A glutamate on one helix of the target, a SnoaL-like domain-containing protein from Erythrobacteraceae, takes hydrogen bonds from two serines of the starting nanobody. Beside it, a second helix presents leucines and valines.

Target: MFRSHRGSPVSEALAFVAACNSRDAHALERLLAPQFTFTDSRGGVIEGVPAMLEALRAVRAVAPDLRVEIERHSSRGDTALLSGRSLTENADLACDTQWRAVVRDGKLVEWQAYGAPSEGSLVGLLSALVDAR

Starting nanobody: EVQLQASGGGFVQPGGSLRLSCAASGADVSDLFVGWFRQAPGKEREFVSAIGSASSGAHYYADSVKGRFTISRDNSKNTVYLQMNSLRAEDTATYYCAWIDLDAPDGYYVYWGQGTQVTVSS

Folding the sequences together gives this model.
Amino acid sequence: MFRSHRGSPVSEALAFVAACNSRDAHALERLLAPQFTFTDSRGGVIEGVPAMLEALRAVRAVAPDLRVEIERHSSRGDTALLSGRSLTENADLACDTQWRAVVRDGKLVEWQAYGAPSEGSLVGLLSALVDAR
Amino acid sequence: EVQLQASGGGFVQPGGSLRLSCAASGADVSDLFVGWFRQAPGKEREFVSAIGSASSGAHYYADSVKGRFTISRDNSKNTVYLQMNSLRAEDTATYYCAWIDLDAPDGYYVYWGQGTQVTVSS
Repeated sequence: MFRSHRGSPVSEALAFVAACNSRDAHALERLLAPQFTFTDSRGGVIEGVPAMLEALRAVRAVAPDLRVEIERHSSRGDTALLSGRSLTENADLACDTQWRAVVRDGKLVEWQAYGAPSEGSLVGLLSALVDAR
Repeated sequence: EVQLQASGGGFVQPGGSLRLSCAASGADVSDLFVGWFRQAPGKEREFVSAIGSASSGAHYYADSVKGRFTISRDNSKNTVYLQMNSLRAEDTATYYCAWIDLDAPDGYYVYWGQGTQVTVSS
């Protein structure tokens, strides 16, 4: 139990990655602020917890092997910066390598992904839903 | 059984507008994750736009259509719309709507509507 790191931007960001990797909707409900936003590398935005959980169900359906591995992290103020890899057999979805997280009042309020996918990770995921059936 | 009917295609000059409709039966469209896809002759089907369930409120657009196309839902007509403005020749394709049920007990299902032809030509 990491009570000494409550509200730490890095520890909250790592918990978010772990919850996304395990598809843990209940962990996300505890970690995310109601006004949470997820922004992909092409500027696509998911607003709010229900939309984030819906996106996670889509990931489970079409890329169950998709996960993020964090290799380095740092923080300044309420912000964590992370870098690493996105891993999946679907190479079109494995493009994000950097992330910025903002934590306020012990809750994750912003998550921004960076990478160079041709269509962005959200659009790539939606395209894969069609192909996977 | 969910059934989708896409309509509203036609011929239009470059710079023109069309509105496509995807009418659903067998389910409440507010519960649906609905996508629009298109396929031009000799090309693979590509994603155009999607709207999440009403509880999610999410709207998605491919980069090639962002700013020109708008997806929306009208629950009173059980219909999802794709408003296409500033149309270009490269938007010429057969357009399909699809419902994606992400909450199915044994995975997910994709239900396809019939296509509607959009032709943009001067």

Numbering is sequential along each chain, not by an antibody scheme. All structures and effects come from comparing computed models, not from measurement. Each variant is compared with the parent, the best design so far, and every change is in the binder.

## Variant 1

A50F in CDR2 with Y108W in CDR3 sharply decreases predicted affinity. A50 only grazes target L126, while Y108 lies against target A61, V62, L129 and A132 and hydrogen-bonds to the L129 backbone. The variant has no reliable pose; added bulk or the lost hydroxyl could be responsible.

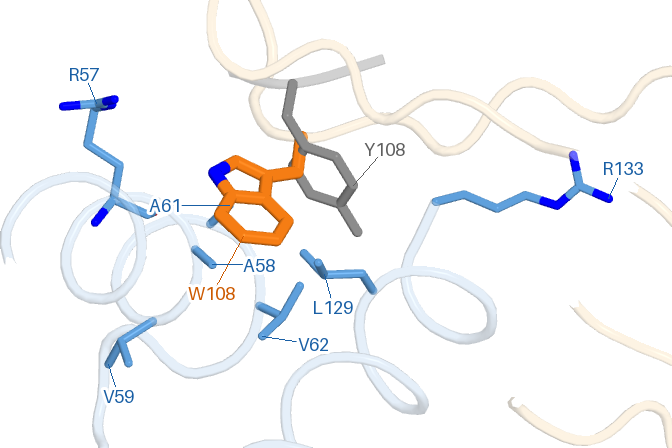
Y108W, overlaid on the parent's pose near target A61, V62 and L129, with the old side chain gray, the new orange and target residues blue. The close-ups each come from a single predicted structure, whose polar contacts are dashed; the description keeps to bonds found in a majority of the models.

## Variant 2

With S56R in CDR2 and V110W in CDR3, predicted affinity decreases greatly. S56 sits against target A51 and hydrogen-bonds to the glutamate, E54; V110 skims target L129 and R133. Arginine could in principle pair with E54, but both replacements are much larger, and no dependable complex emerges.

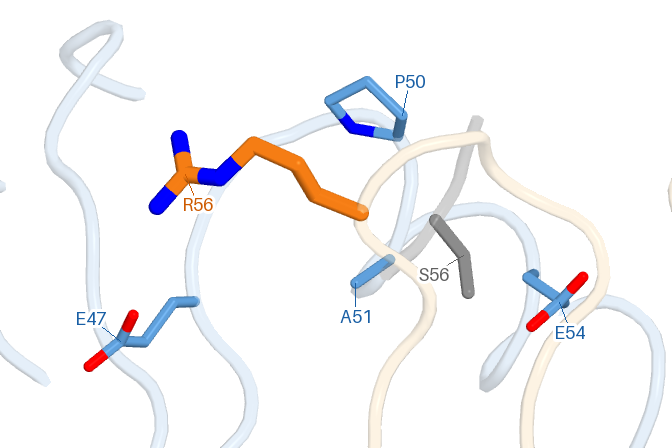
S56R, overlaid on the parent's pose near target A51 and E54.

## Variant 3

L102F and Y108H, both in CDR3, increase predicted affinity. F102 keeps leucine's contacts with target R57, A58 and L129 and adds A61, so the ring plausibly covers more nonpolar surface. H108 gives up tyrosine's contacts for target R133. Binder Y109 gains packing and a backbone hydrogen bond at A61, and binder D103 forms a salt bridge with target R60. This becomes the parent.

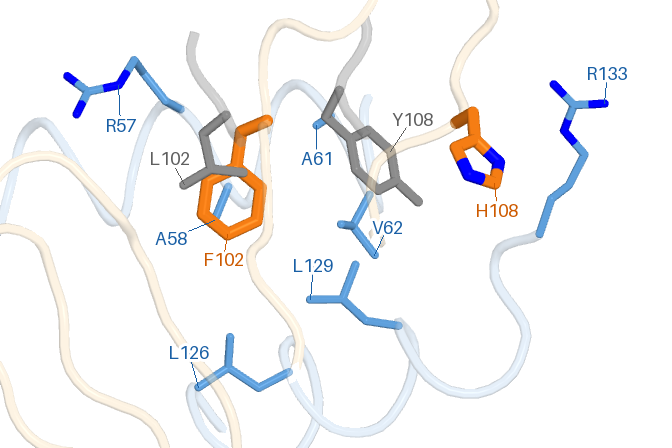
L102F and Y108H among target R57, A58, A61, L129 and R133.

## Variant 4

Pairing F33L in CDR1 with F102I brings a large decrease in predicted affinity. F33 rests on target E54 and L126, and F102 spans both helices. Smaller aliphatic side chains may leave these surfaces poorly covered, though no trustworthy pose is available to check.

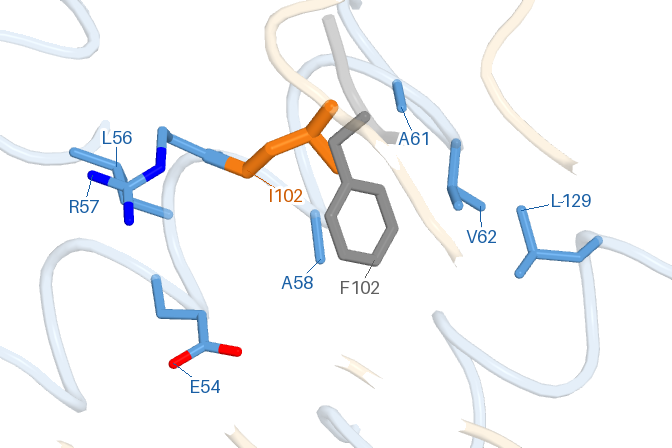
F102I near target R57, A58, A61 and L129.

## Variant 5

Predicted affinity decreases steeply with D103G and Y109N in CDR3. Glycine cannot keep the salt bridge to target R60, and asparagine lacks the ring that lies on target A61. Either loss could explain why the binder cannot be placed with confidence.

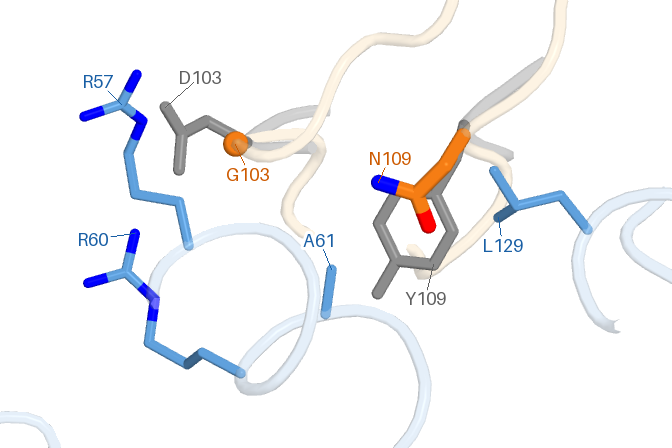
Y109N and D103G, overlaid on the parent's pose near target R60 and A61.

## Variant 6

S30D in CDR1 with H59M in CDR2 greatly increases predicted affinity. Neither position touches the target consistently, before or after. Binder framework residue Y60 gains packing on target I46, but the contacts do not explain so large an effect. Both changes carry forward into the new parent.

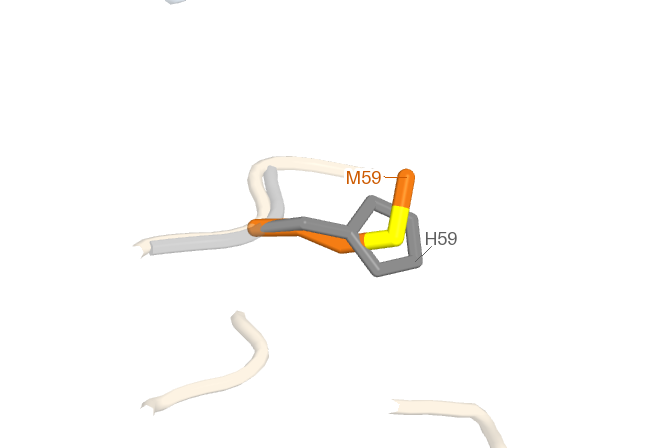
H59M, with no target residue close enough to draw.

## Variant 7

Combining S55V in CDR2 with H108P sharply decreases predicted affinity. S55 brushes target P50, while H108 packs against target R133 and hydrogen-bonds to its backbone. Proline cannot donate that bond, but with no reliable pose the cause stays open.

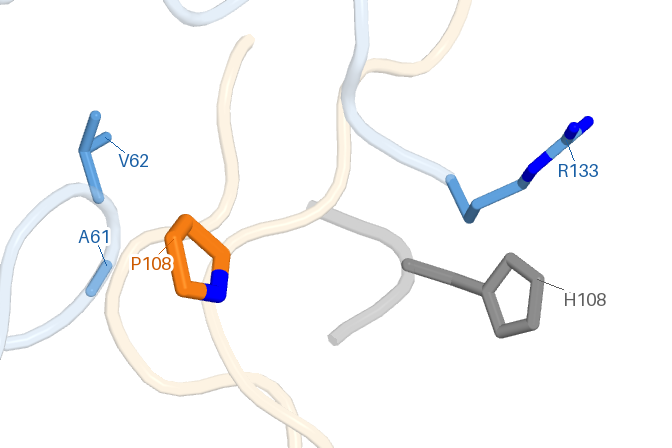
H108P, overlaid on the parent's pose near target A61, V62 and R133.

## Variant 8

F102L and Y109H decrease predicted affinity. In this parent F102 reaches target R57, A58, A61, V62 and L129; leucine keeps only R57 and A58. H109 packs on A61 and bonds to its backbone, but loses tyrosine's L129 contact and the backbone hydrogen bond with target R133. Both changes uncover L129, a likely cost.

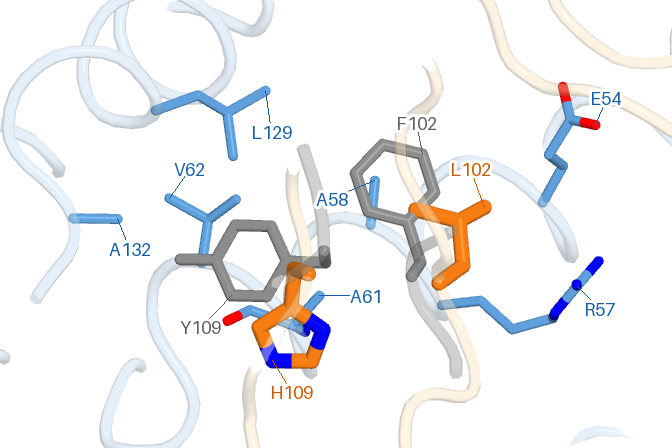
F102L and Y109H near target R57, A58, A61 and L129.

## Variant 9

For S56L with G107A in CDR3, the decrease in predicted affinity is large. Leucine lacks the hydroxyl that bonds to target E54. Alanine may restrict the loop at G107, which lightly touches target R133. No convincing pose remains to distinguish these explanations.

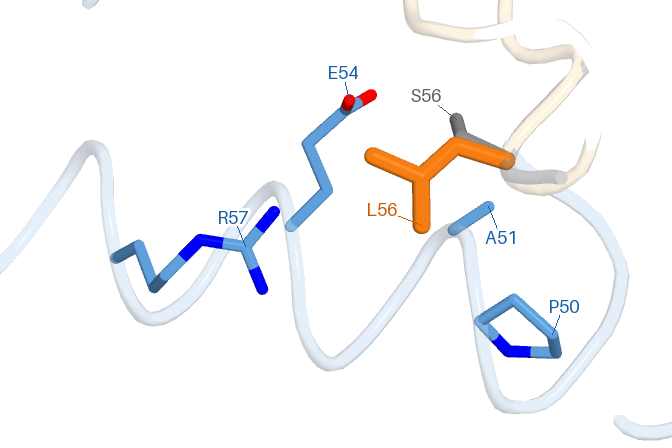
S56L, overlaid on the parent's pose near target A51 and E54.

## Variant 10

V34I in CDR1 with H108P increases predicted affinity. Position 34 has no stable target contact either way. P108 trades histidine's R133 contacts for target A61, V62 and L129, a nonpolar patch suited to its ring, while binder Y109 stops packing on A61. The same proline appears in variant 7, so its effect seems to depend on the accompanying change. This is the new parent.

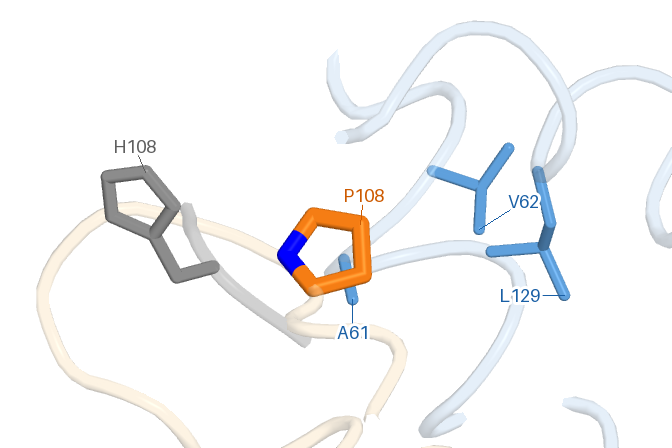
H108P beside target A61, V62 and L129, with the old binder overlaid on the new pose.

## Variant 11

With F33W and S56N, predicted affinity decreases heavily. Both original residues contact target E54, and F33 also covers target L126. The replacements stay aromatic and polar, respectively, yet yield no reliable pose, perhaps because space around E54 is tight.

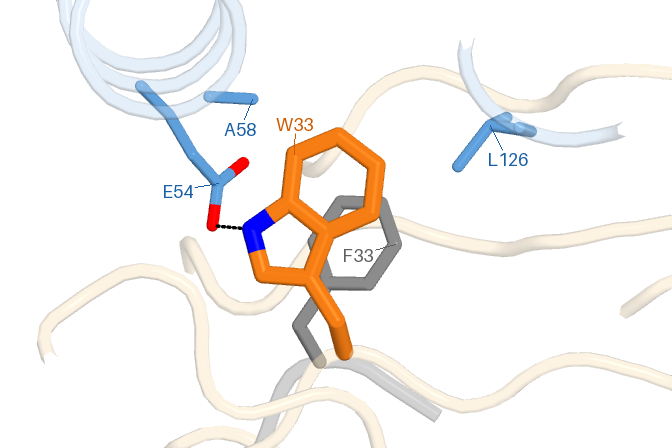
F33W near target E54, A58 and L126.

## Variant 12

G52N in CDR2 and D103Q give a large decrease in predicted affinity. In the parent, G52 grazes target E54 and D103 pairs with target R57. The variant docks differently, with N52 brushing target Q98 and G115, and Q103 hydrogen-bonding to target R72. Crowding near E54 or the lost charge may disfavor the original pose.

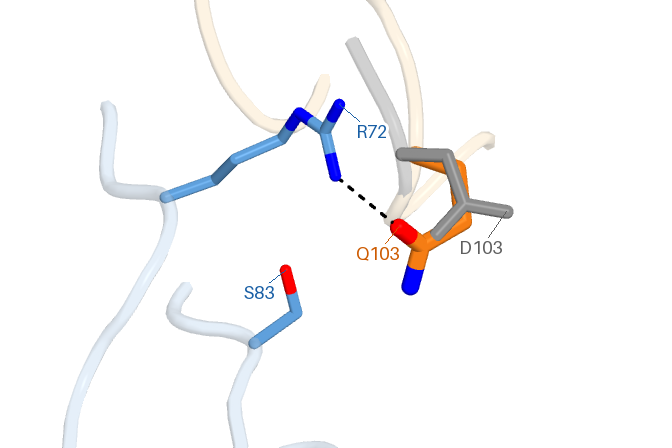
D103Q near target R72 and S83, with the old binder overlaid on the new pose.

## Variant 13

Predicted affinity decreases with S55V and P108Y. V55 packs on target P50, and Y108 adds target A132 to proline's contacts. However, binder F102 and V110 lose target L129, binder Y60 loses target I46, and binder E44 approaches the like-charged target D131. The local gains seem to cost more elsewhere.

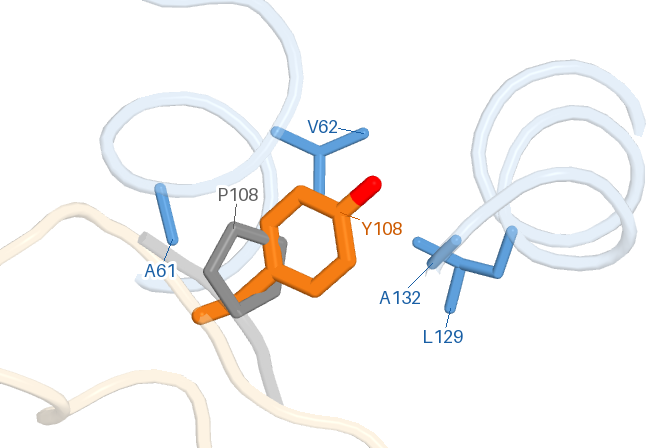
P108Y beside target A61, V62, L129 and A132.

## Variant 14

S53N in CDR2 with P108A decreases predicted affinity. N53 preserves both of serine's hydrogen bonds with target E54, whereas A108 only skims the A61, V62 and L129 patch that proline fills. Looser packing is the likelier cause, though neither change is tested alone.

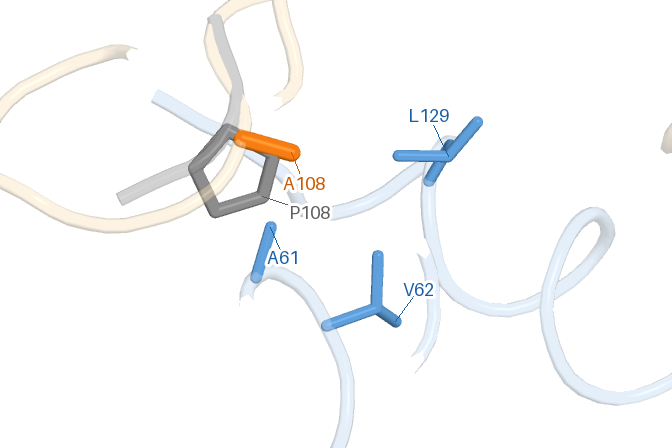
P108A beside target A61, V62 and L129.

## Variant 15

Together, F33Y and F102L sharply decrease predicted affinity. Tyrosine adds a hydroxyl where F33 meets target E54 and L126, and leucine shrinks the side chain bridging the helices. Without a dependable pose, their contributions cannot be separated.

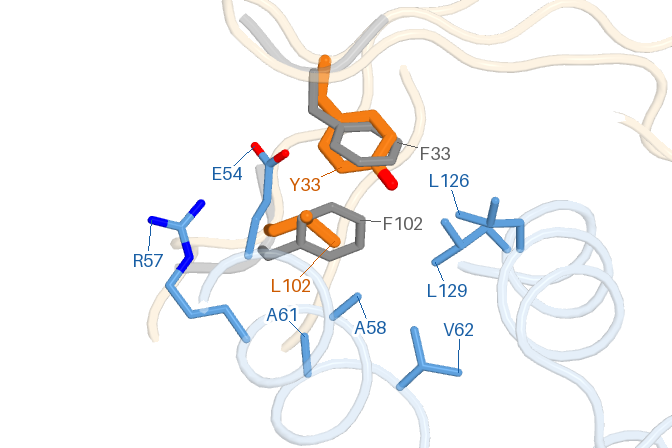
F102L and F33Y near target E54, A58, L126 and L129.

## Variant 16

F102L with P108Y greatly decreases predicted affinity. L102 again keeps only target R57 and A58, losing A61, V62 and L129. Y108 retains proline's contacts, and both it and binder V110 gain target A132. That extra contact apparently cannot replace the ring at 102.

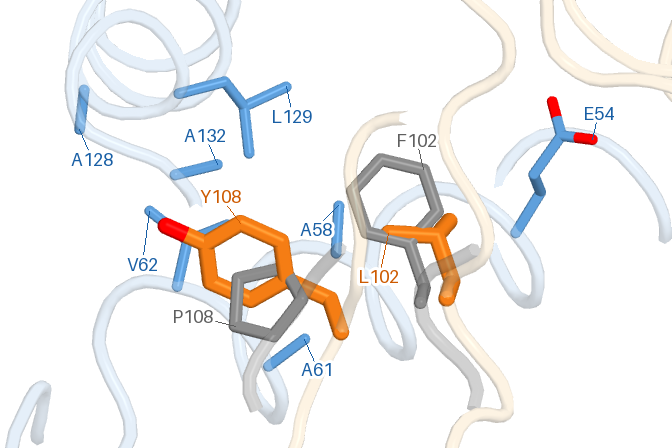
P108Y and F102L near target A58, A61, V62, L129 and A132.

## Variant 17

Under F33L and D103Y, predicted affinity decreases steeply. The first removes the ring on target E54 and L126, and the second the charge paired with target R57. Either may matter, and no credible pose is found.

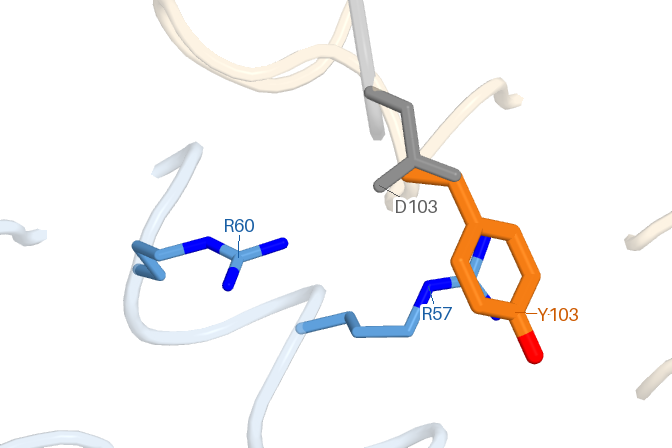
D103Y, overlaid on the parent's pose near target R57 and R60.

## The final design

Variant 10 is the best overall, carrying S30D, V34I, H59M, L102F and Y108P relative to the start. Its predicted affinity is far higher, and its interface is modelled with confidence.

Final sequence: EVQLQASGGGFVQPGGSLRLSCAASGADVDDLFIGWFRQAPGKEREFVSAIGSASSGAMYYADSVKGRFTISRDNSKNTVYLQMNSLRAEDTATYYCAWIDFDAPDGPYVYWGQGTQVTVSS

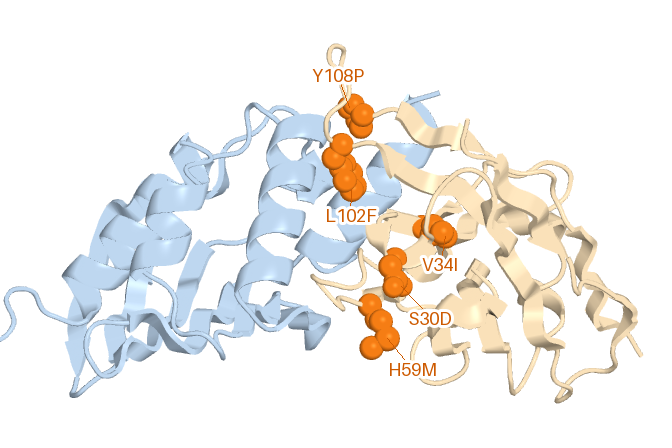
The final complex, with the target pale blue, the binder pale orange and side chains that differ from the start as orange spheres.

## What the target wants

The predictions favor broad nonpolar coverage of the two helices. Binder F102 spans target R57, A58, A61, V62 and L129, with compact P108 beside it and I100 and V110 also on L129. Binder F33 covers target E54 and L126. Framework aromatics extend the surface: F37 on target L129 and V130, F47 on V123, L126 and S127, and Y60 on I46, L122 and L126.

Polar contacts complete the site. The models favor small hydrogen-bonding side chains, S53 and S56, at target E54, and keep acidic D103 and D63 opposite target R57 and R42.

They disfavor variants that enlarge 52 or 56, replace F33, put an aliphatic residue at 102, or remove the charge at 103. Because changes come in pairs, these are trends rather than isolated effects. Positions away from the interface also deserve attention, since the largest predicted gain comes from two with no steady target contact.